# Fitting a minibinder to the glycine cleavage system H protein

The binder covers a patch of the glycine cleavage system H protein made of strands, loops and short helical turns. Nonpolar side chains lie among glutamates and an aspartate, giving a surface that is partly greasy and partly acidic.

Target sequence: MAEEYEVRITLYYTKEDTWARVMTDGTVRVGITDFAQKMLKEIVFVELPEVGSEVKQMQPFASAESIKSVSDIYSPISGKVKEVNANVIDEPSIINRDPYDAGWLVVIEPTKLEEELNNLLNADAYKALIKEKNR

Starting minibinder, 78 residues: MRYTDLPRDEQIAIARRLARERMDRWGFSEEQQERVMGALDRNAPIYVYEIVNHDGEGAAELEARLKRHFSQILRYVQ

At the start, the binder meets the target mainly through helix 4. Each variant carries one or more swaps and is compared with the reference, the best design up to that point. All structures and binding outcomes here are computed predictions, and none comes from an experiment.

## V77M

Is predicted binding to the target worse or better with V77M?

Result: Worse. The binder's Val77, in the loop after helix 4, rests against target Ile89 and Asp90. With methionine, the binder cannot be placed reliably. A compact side chain may suit this spot better than a long, flexible one, and Val77 stays.

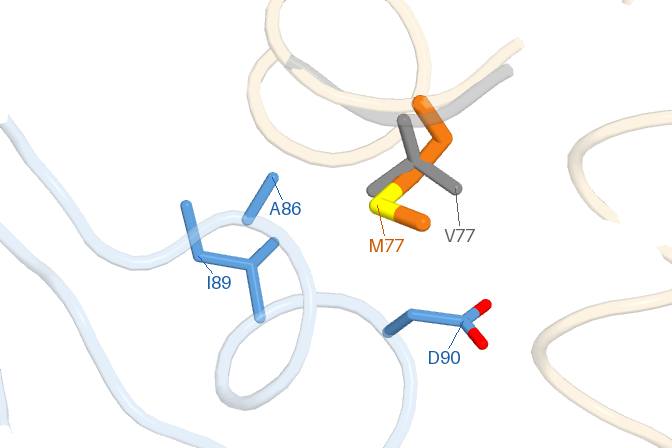
V77M beside target Ala86, Ile89 and Asp90, with the old side chain gray, the new one orange and target residues blue. The close-ups each come from a single predicted structure, whose polar contacts are dashed; a bond that most other predictions lack is treated as absent in the text.

## V52M/Q72E

What's the verdict on V52M/Q72E?

Result: Unfavourable, with weaker predicted binding. The binder's Val52, in helix 3, has no lasting target contact, while its Gln72, in helix 4, hydrogen-bonds to the backbone of target Val46 and Leu48 and leans on Ile89. The variant has no dependable pose and is dropped. Glutamate lacks glutamine's hydrogen-bond donor and brings negative charge to an acidic surface, a plausible cause, although neither swap is tested alone.

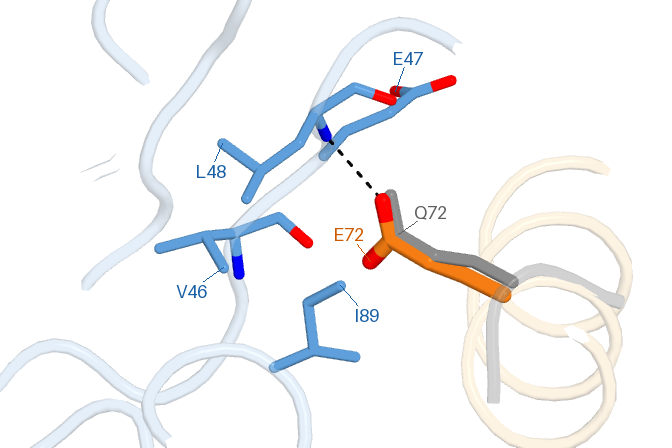
Q72E near target Val46, Glu47, Leu48 and Ile89.

## V52L

Is complex formation with the target favoured or disfavoured by V52L?

Result: Neither; predicted formation is about the same. Like valine, leucine makes no consistent contact. The pose shifts and binder Tyr47 meets target Val44, without evident benefit, so the reference stands.

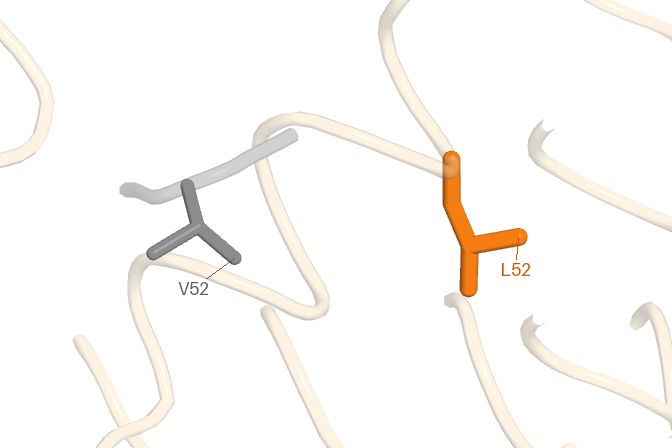
V52L, with the old binder overlaid on the new pose and no target residue close enough to draw.

## Q72R

Is modelled binding worse or better with Q72R?

Result: Worse. Glutamine's bonds to the target backbone at Val46 and Leu48 give way to a complex with no trustworthy arrangement. Positive charge might seem suited to an acidic target, but arginine is probably too long to reproduce the amide's fit. Gln72 stays.

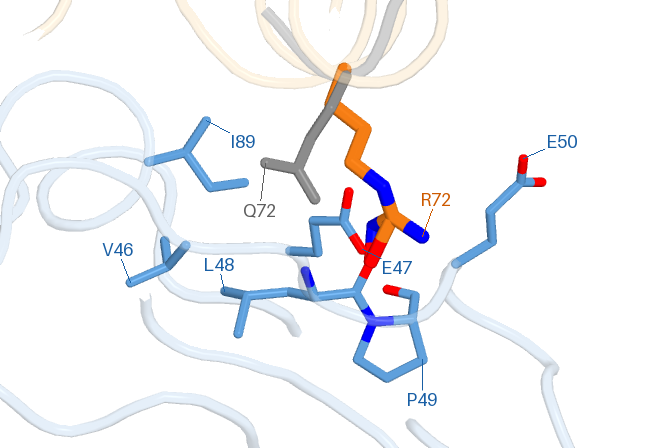
Q72R beside target residues Val46 through Glu50 and Ile89.

## Y49F

What's the verdict on Y49F?

Result: Neutral. Predicted binding is essentially unchanged. In this reference, Tyr49 of binder helix 3 has no settled contact with the target, and phenylalanine finds none either. The hydroxyl appears to matter little in this setting, and tyrosine is retained.

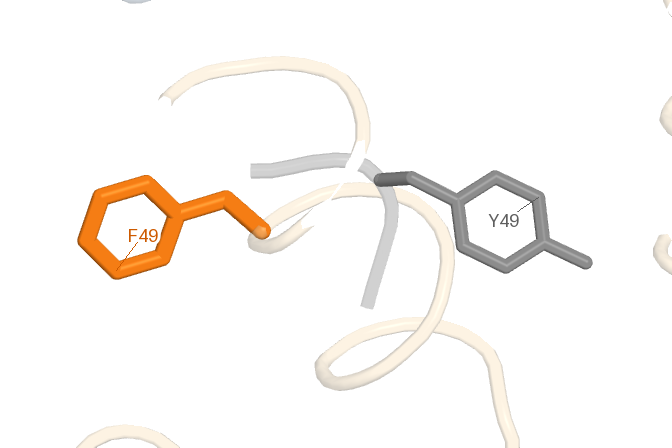
Y49F, with the old binder superimposed on the new pose and no target residue within drawing range.

## H69Y

Is complex formation favoured or disfavoured by H69Y?

Result: Strongly favoured in the prediction. His69, in binder helix 4, lies against target Phe45, and tyrosine keeps that partner. Binder Arg75 stops packing against target Glu50. The larger ring may cover Phe45 better or help seat the binder in this background, though these contacts alone do not explain so large a gain. H69Y enters the reference.

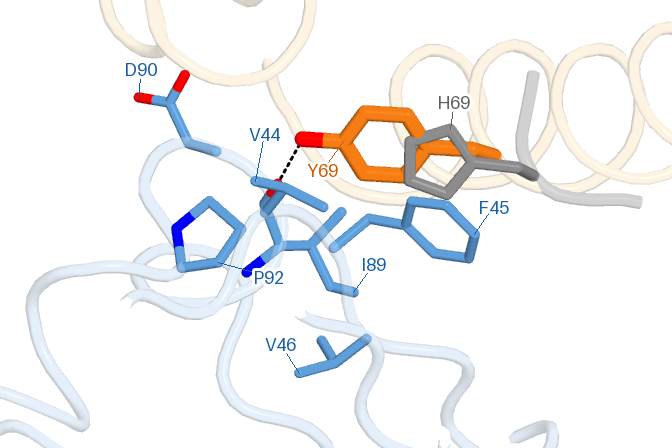
H69Y with target Val44, Phe45, Val46, Ile89, Asp90 and Pro92.

## Y49W

Is predicted binding worse or better with Y49W?

Result: Neither; about unchanged. In the new reference, binder Tyr49 nestles against target Val44, Phe45, Glu65 and Ile67 and hydrogen-bonds to Glu65. Tryptophan holds none of these steadily, so the contacts leave the even outcome unexplained. Tyr49 stays.

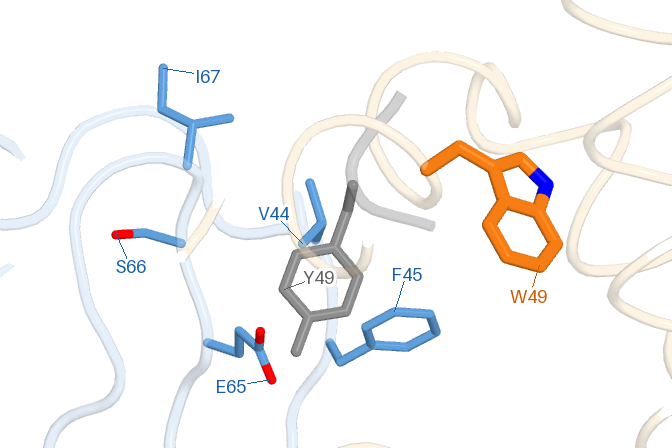
Y49W near target Val44, Phe45, Glu65, Ser66 and Ile67.

## A39M/E50I

What's the verdict on A39M/E50I?

Result: Favourable: predicted binding improves. Ala39, in binder helix 2, only grazes target Asp90, whereas methionine reaches across Asp90 and Pro92. Binder position 50, in helix 3, has no regular target contact before or after. The added packing may help, as may removing a negative charge from the partner of an acidic protein, but the effects cannot be separated. Both swaps are carried forward.

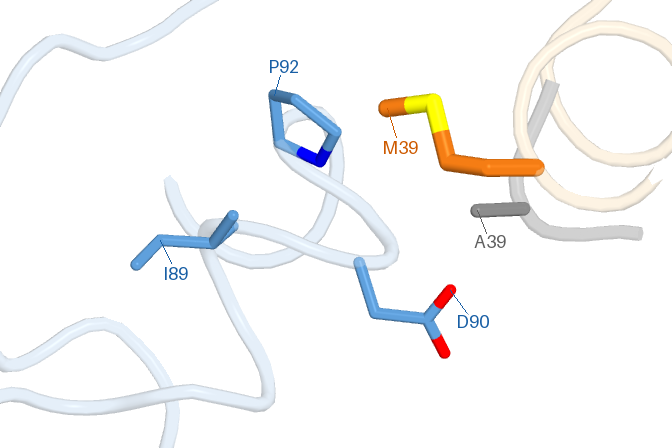
A39M beside target Ile89, Asp90 and Pro92.

## N43Y

Is modelled complex formation favoured or disfavoured by N43Y?

Result: Strongly disfavoured. The binder's loop residue Asn43 hydrogen-bonds to the backbone of target Asp90. Tyrosine bonds instead to the target backbone at Ile43 and Ser93 and presses against Val44, Glu91, Pro92 and Ser93.

Elsewhere, binder Arg65 gains target Phe45, and binder Tyr69 exchanges its bond to target Glu65 for contacts with Ile89. Binder Met39 and Val48 lose target Pro92 and Ile67, respectively. The bulky ring seems to win its contacts by disturbing the surrounding fit. Asn43 stays.

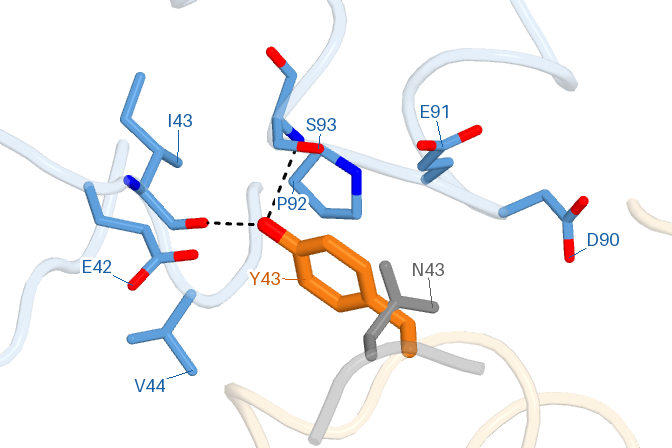
N43Y among target residues Glu42 through Val44 and Asp90 through Ser93.

## Q72A

Is binding expected to be worse or better with Q72A?

Result: Much worse. Alanine cannot make glutamine's bonds to the backbone of target Val46 and Leu48, and it scarcely reaches Ile89. Binder Tyr69 and Tyr76 pick up backbone bonds elsewhere, but contacts with target Phe45, Glu65 and Pro92 are lost. Alongside the glutamate and arginine variants, this suggests that the site needs both glutamine's reach and its neutral amide. Gln72 is kept.

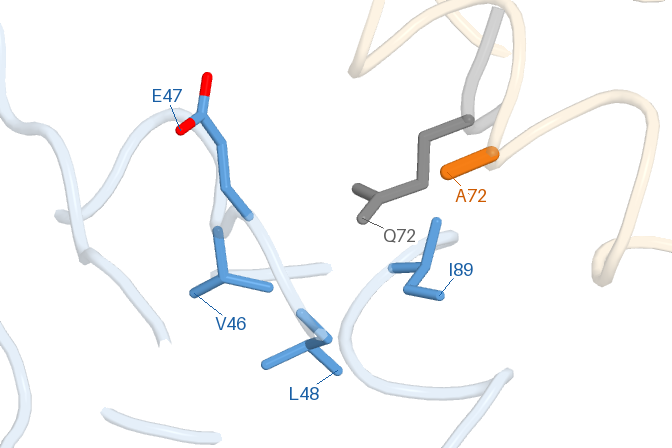
Q72A with target Val46, Glu47, Leu48 and Ile89.

## Y49Q/Y76M

What's the verdict on Y49Q/Y76M?

Result: Unfavourable, with far weaker predicted binding. Binder Tyr49 covers the patch around target Phe45, while Tyr76, in binder helix 4, sits on target Val84 and Ile89. With flexible chains replacing both rings, no convincing pose emerges. Lost packing is a likely reason, but either swap could be responsible, and neither is kept.

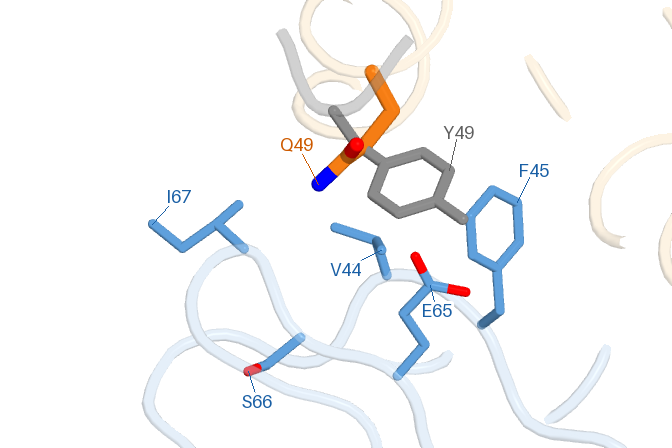
Y49Q beside target Val44, Phe45, Glu65, Ser66 and Ile67.

## Y76W

Is complex formation favoured or disfavoured by Y76W?

Result: Heavily disfavoured in the model. Tryptophan keeps tyrosine's contacts with target Val84 and Ile89 and adds Val51. Binder Arg75 settles against target Glu50, while binder Met39 leaves target Pro92. The wider ring may nudge the binder out of register, though the local contacts show no obvious fault. Tyr76 stays.

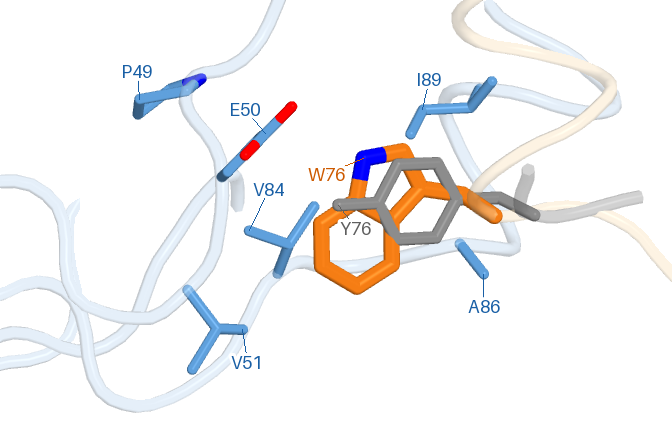
Y76W near target Val51, Val84, Ala86 and Ile89.

## P45Q

Is predicted binding worse or better with P45Q?

Result: Better. Pro45, early in binder helix 3, touches target Glu42, and so does glutamine, so the contacts do not account for the gain. Releasing proline's backbone constraint, or offering a polar side chain to the glutamate, might help. P45Q joins the reference.

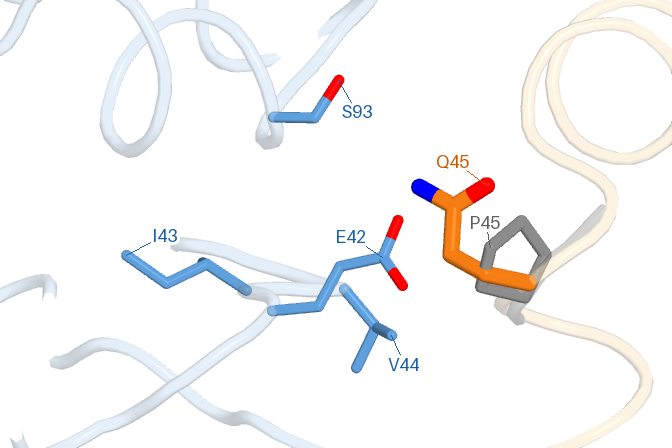
P45Q with target Glu42, Ile43, Val44 and Ser93.

## M39V/R65D

What's the verdict on M39V/R65D?

Result: Unfavourable, with weaker computed binding. Valine at binder position 39 keeps target Asp90 but falls short of Pro92. Arg65, in binder helix 4, forms a salt bridge with target Glu65 and touches Val70; aspartate instead puts negative charge near target Glu47 and Glu65. Binder Tyr49 and Tyr69 also lose interactions with that Glu65, although binder Arg75 gains a salt bridge to target Glu50. Repulsion and reduced packing may both contribute, and the pair is set aside.

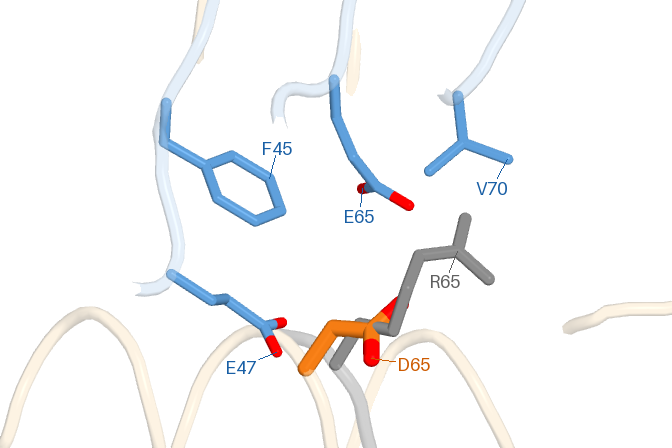
R65D near target Phe45, Glu47, Glu65 and Val70.

## Y69W

Is predicted complex formation favoured or disfavoured by Y69W?

Result: Sharply disfavoured. In this reference, binder Tyr69 lies against target Phe45 and Glu65 and hydrogen-bonds to the latter. Tryptophan retains only Phe45, which in turn loses touch with binder Ile46 and Phe70. The double ring probably crowds its neighbours as well as giving up the polar contact. Tyr69 stays.

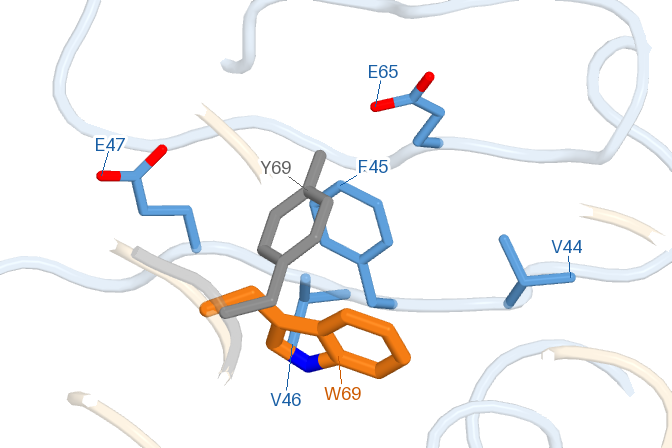
Y69W beside target residues Val44 through Glu47 and Glu65.

## Y76W/V77M

Is modelled binding worse or better with Y76W/V77M?

Result: Far worse. Binder Tyr76 now spans target Val84, Ala86 and Ile89, and tryptophan misses Ala86. Methionine gives up binder Val77's contact with target Asp90, and binder Asn43 moves its backbone bond from target Asp90 to Val44. Each swap also fares poorly alone in an earlier reference, suggesting that this end of the binder has little tolerance for larger residues. Neither is adopted.

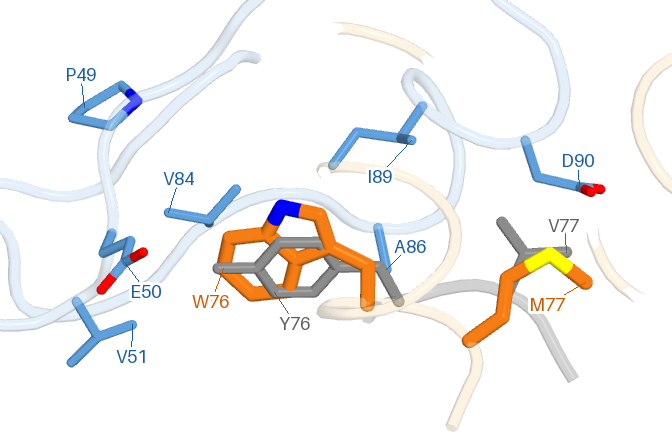
Y76W/V77M with target Val51, Val84, Ala86, Ile89 and Asp90.

## Y69H

What's the verdict on Y69H?

Result: Neutral. Predicted binding is about the same. Histidine keeps both the packing on target Phe45 and the hydrogen bond to Glu65, a bond it lacks in the starting design. Binder Val52 and Asn53 gain contacts around target Ile67, while binder Phe70 loses target Phe45. Given the earlier large gain from H69Y, the swaps adopted since may let histidine do tyrosine's job. The reference keeps Tyr69.

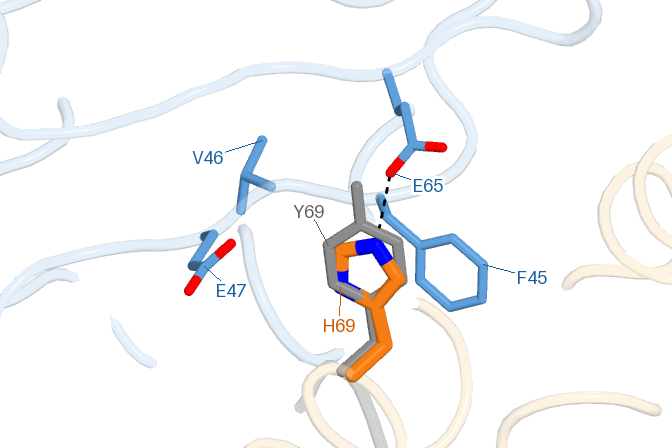
Y69H near target Phe45, Val46, Glu47 and Glu65.

## L66Y/Y69F

Is complex formation favoured or disfavoured by L66Y/Y69F?

Result: Strongly disfavoured in the prediction. Leu66, in binder helix 4, touches target Phe45, as does its tyrosine replacement. Binder Phe69 rests on target Phe45, Glu47 and Glu65 but has no hydroxyl to bond with Glu65. The missing bond, crowding at binder position 66, or both may outweigh new polar contacts from binder Gln45 and Arg75. The reference stands.

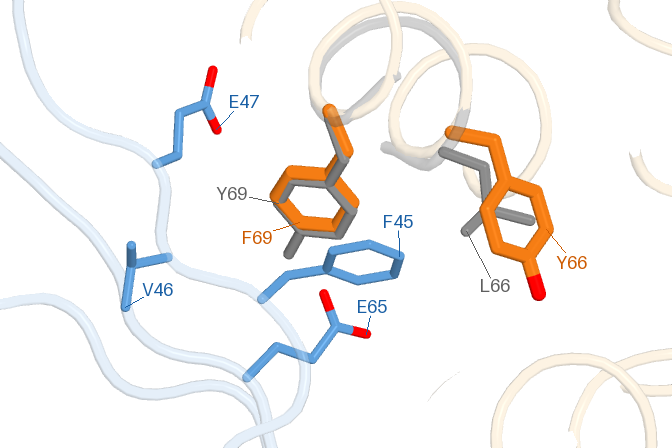
L66Y/Y69F beside target Phe45, Val46, Glu47 and Glu65.

## A39M/P45Q/E50I/H69Y

The best design overall carries these swaps. It is predicted to bind far better than the starting design, and its interface is modelled with confidence.

Final sequence: MRYTDLPRDEQIAIARRLARERMDRWGFSEEQQERVMGMLDRNAQIYVYIIVNHDGEGAAELEARLKRYFSQILRYVQ

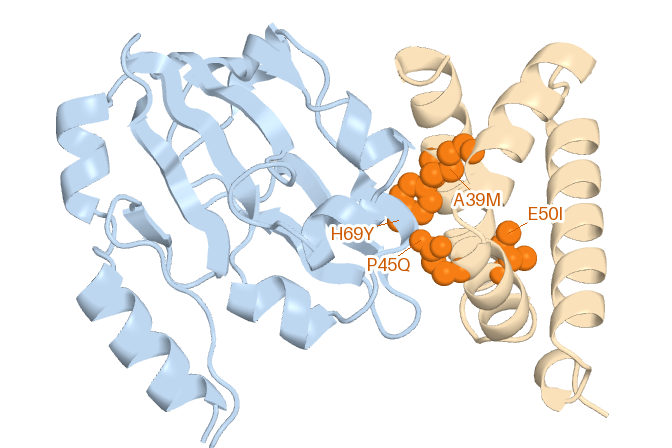
The whole final complex, with the target pale blue, the binder pale orange and the A39M/P45Q/E50I/H69Y side chains as orange spheres.

## What this target wants from a binder

The predictions favour a snug nonpolar cluster around target Phe45, supplied by binder Ile46, Tyr49, Leu66, Tyr69 and Phe70. Binder position 69 does best with a modest ring that can also hydrogen-bond to target Glu65: tyrosine, or histidine in the final background. Binder position 49 appears more tolerant of other aromatic rings.

They also favour binder Gln72 and Asn43 for bonding to the target backbone, with Tyr76 and a compact Val77 covering the region of target Val84, Ile89 and Asp90. Binder Arg42, Arg65 and Arg68 pair with target Asp90, Glu65 and Glu47, respectively. Glutamine is preferred to proline at binder position 45, and binder Met39 and Ile50 are supported as a pair.

The predictions argue against tryptophan at binder positions 69 and 76, tyrosine at 43, methionine at 77 and replacing Gln72. Acidic side chains facing the target's glutamates also look unpromising, although they appear only in paired swaps. On this surface, extra contacts from a larger side chain can come with weaker predicted binding, so check what its neighbours lose.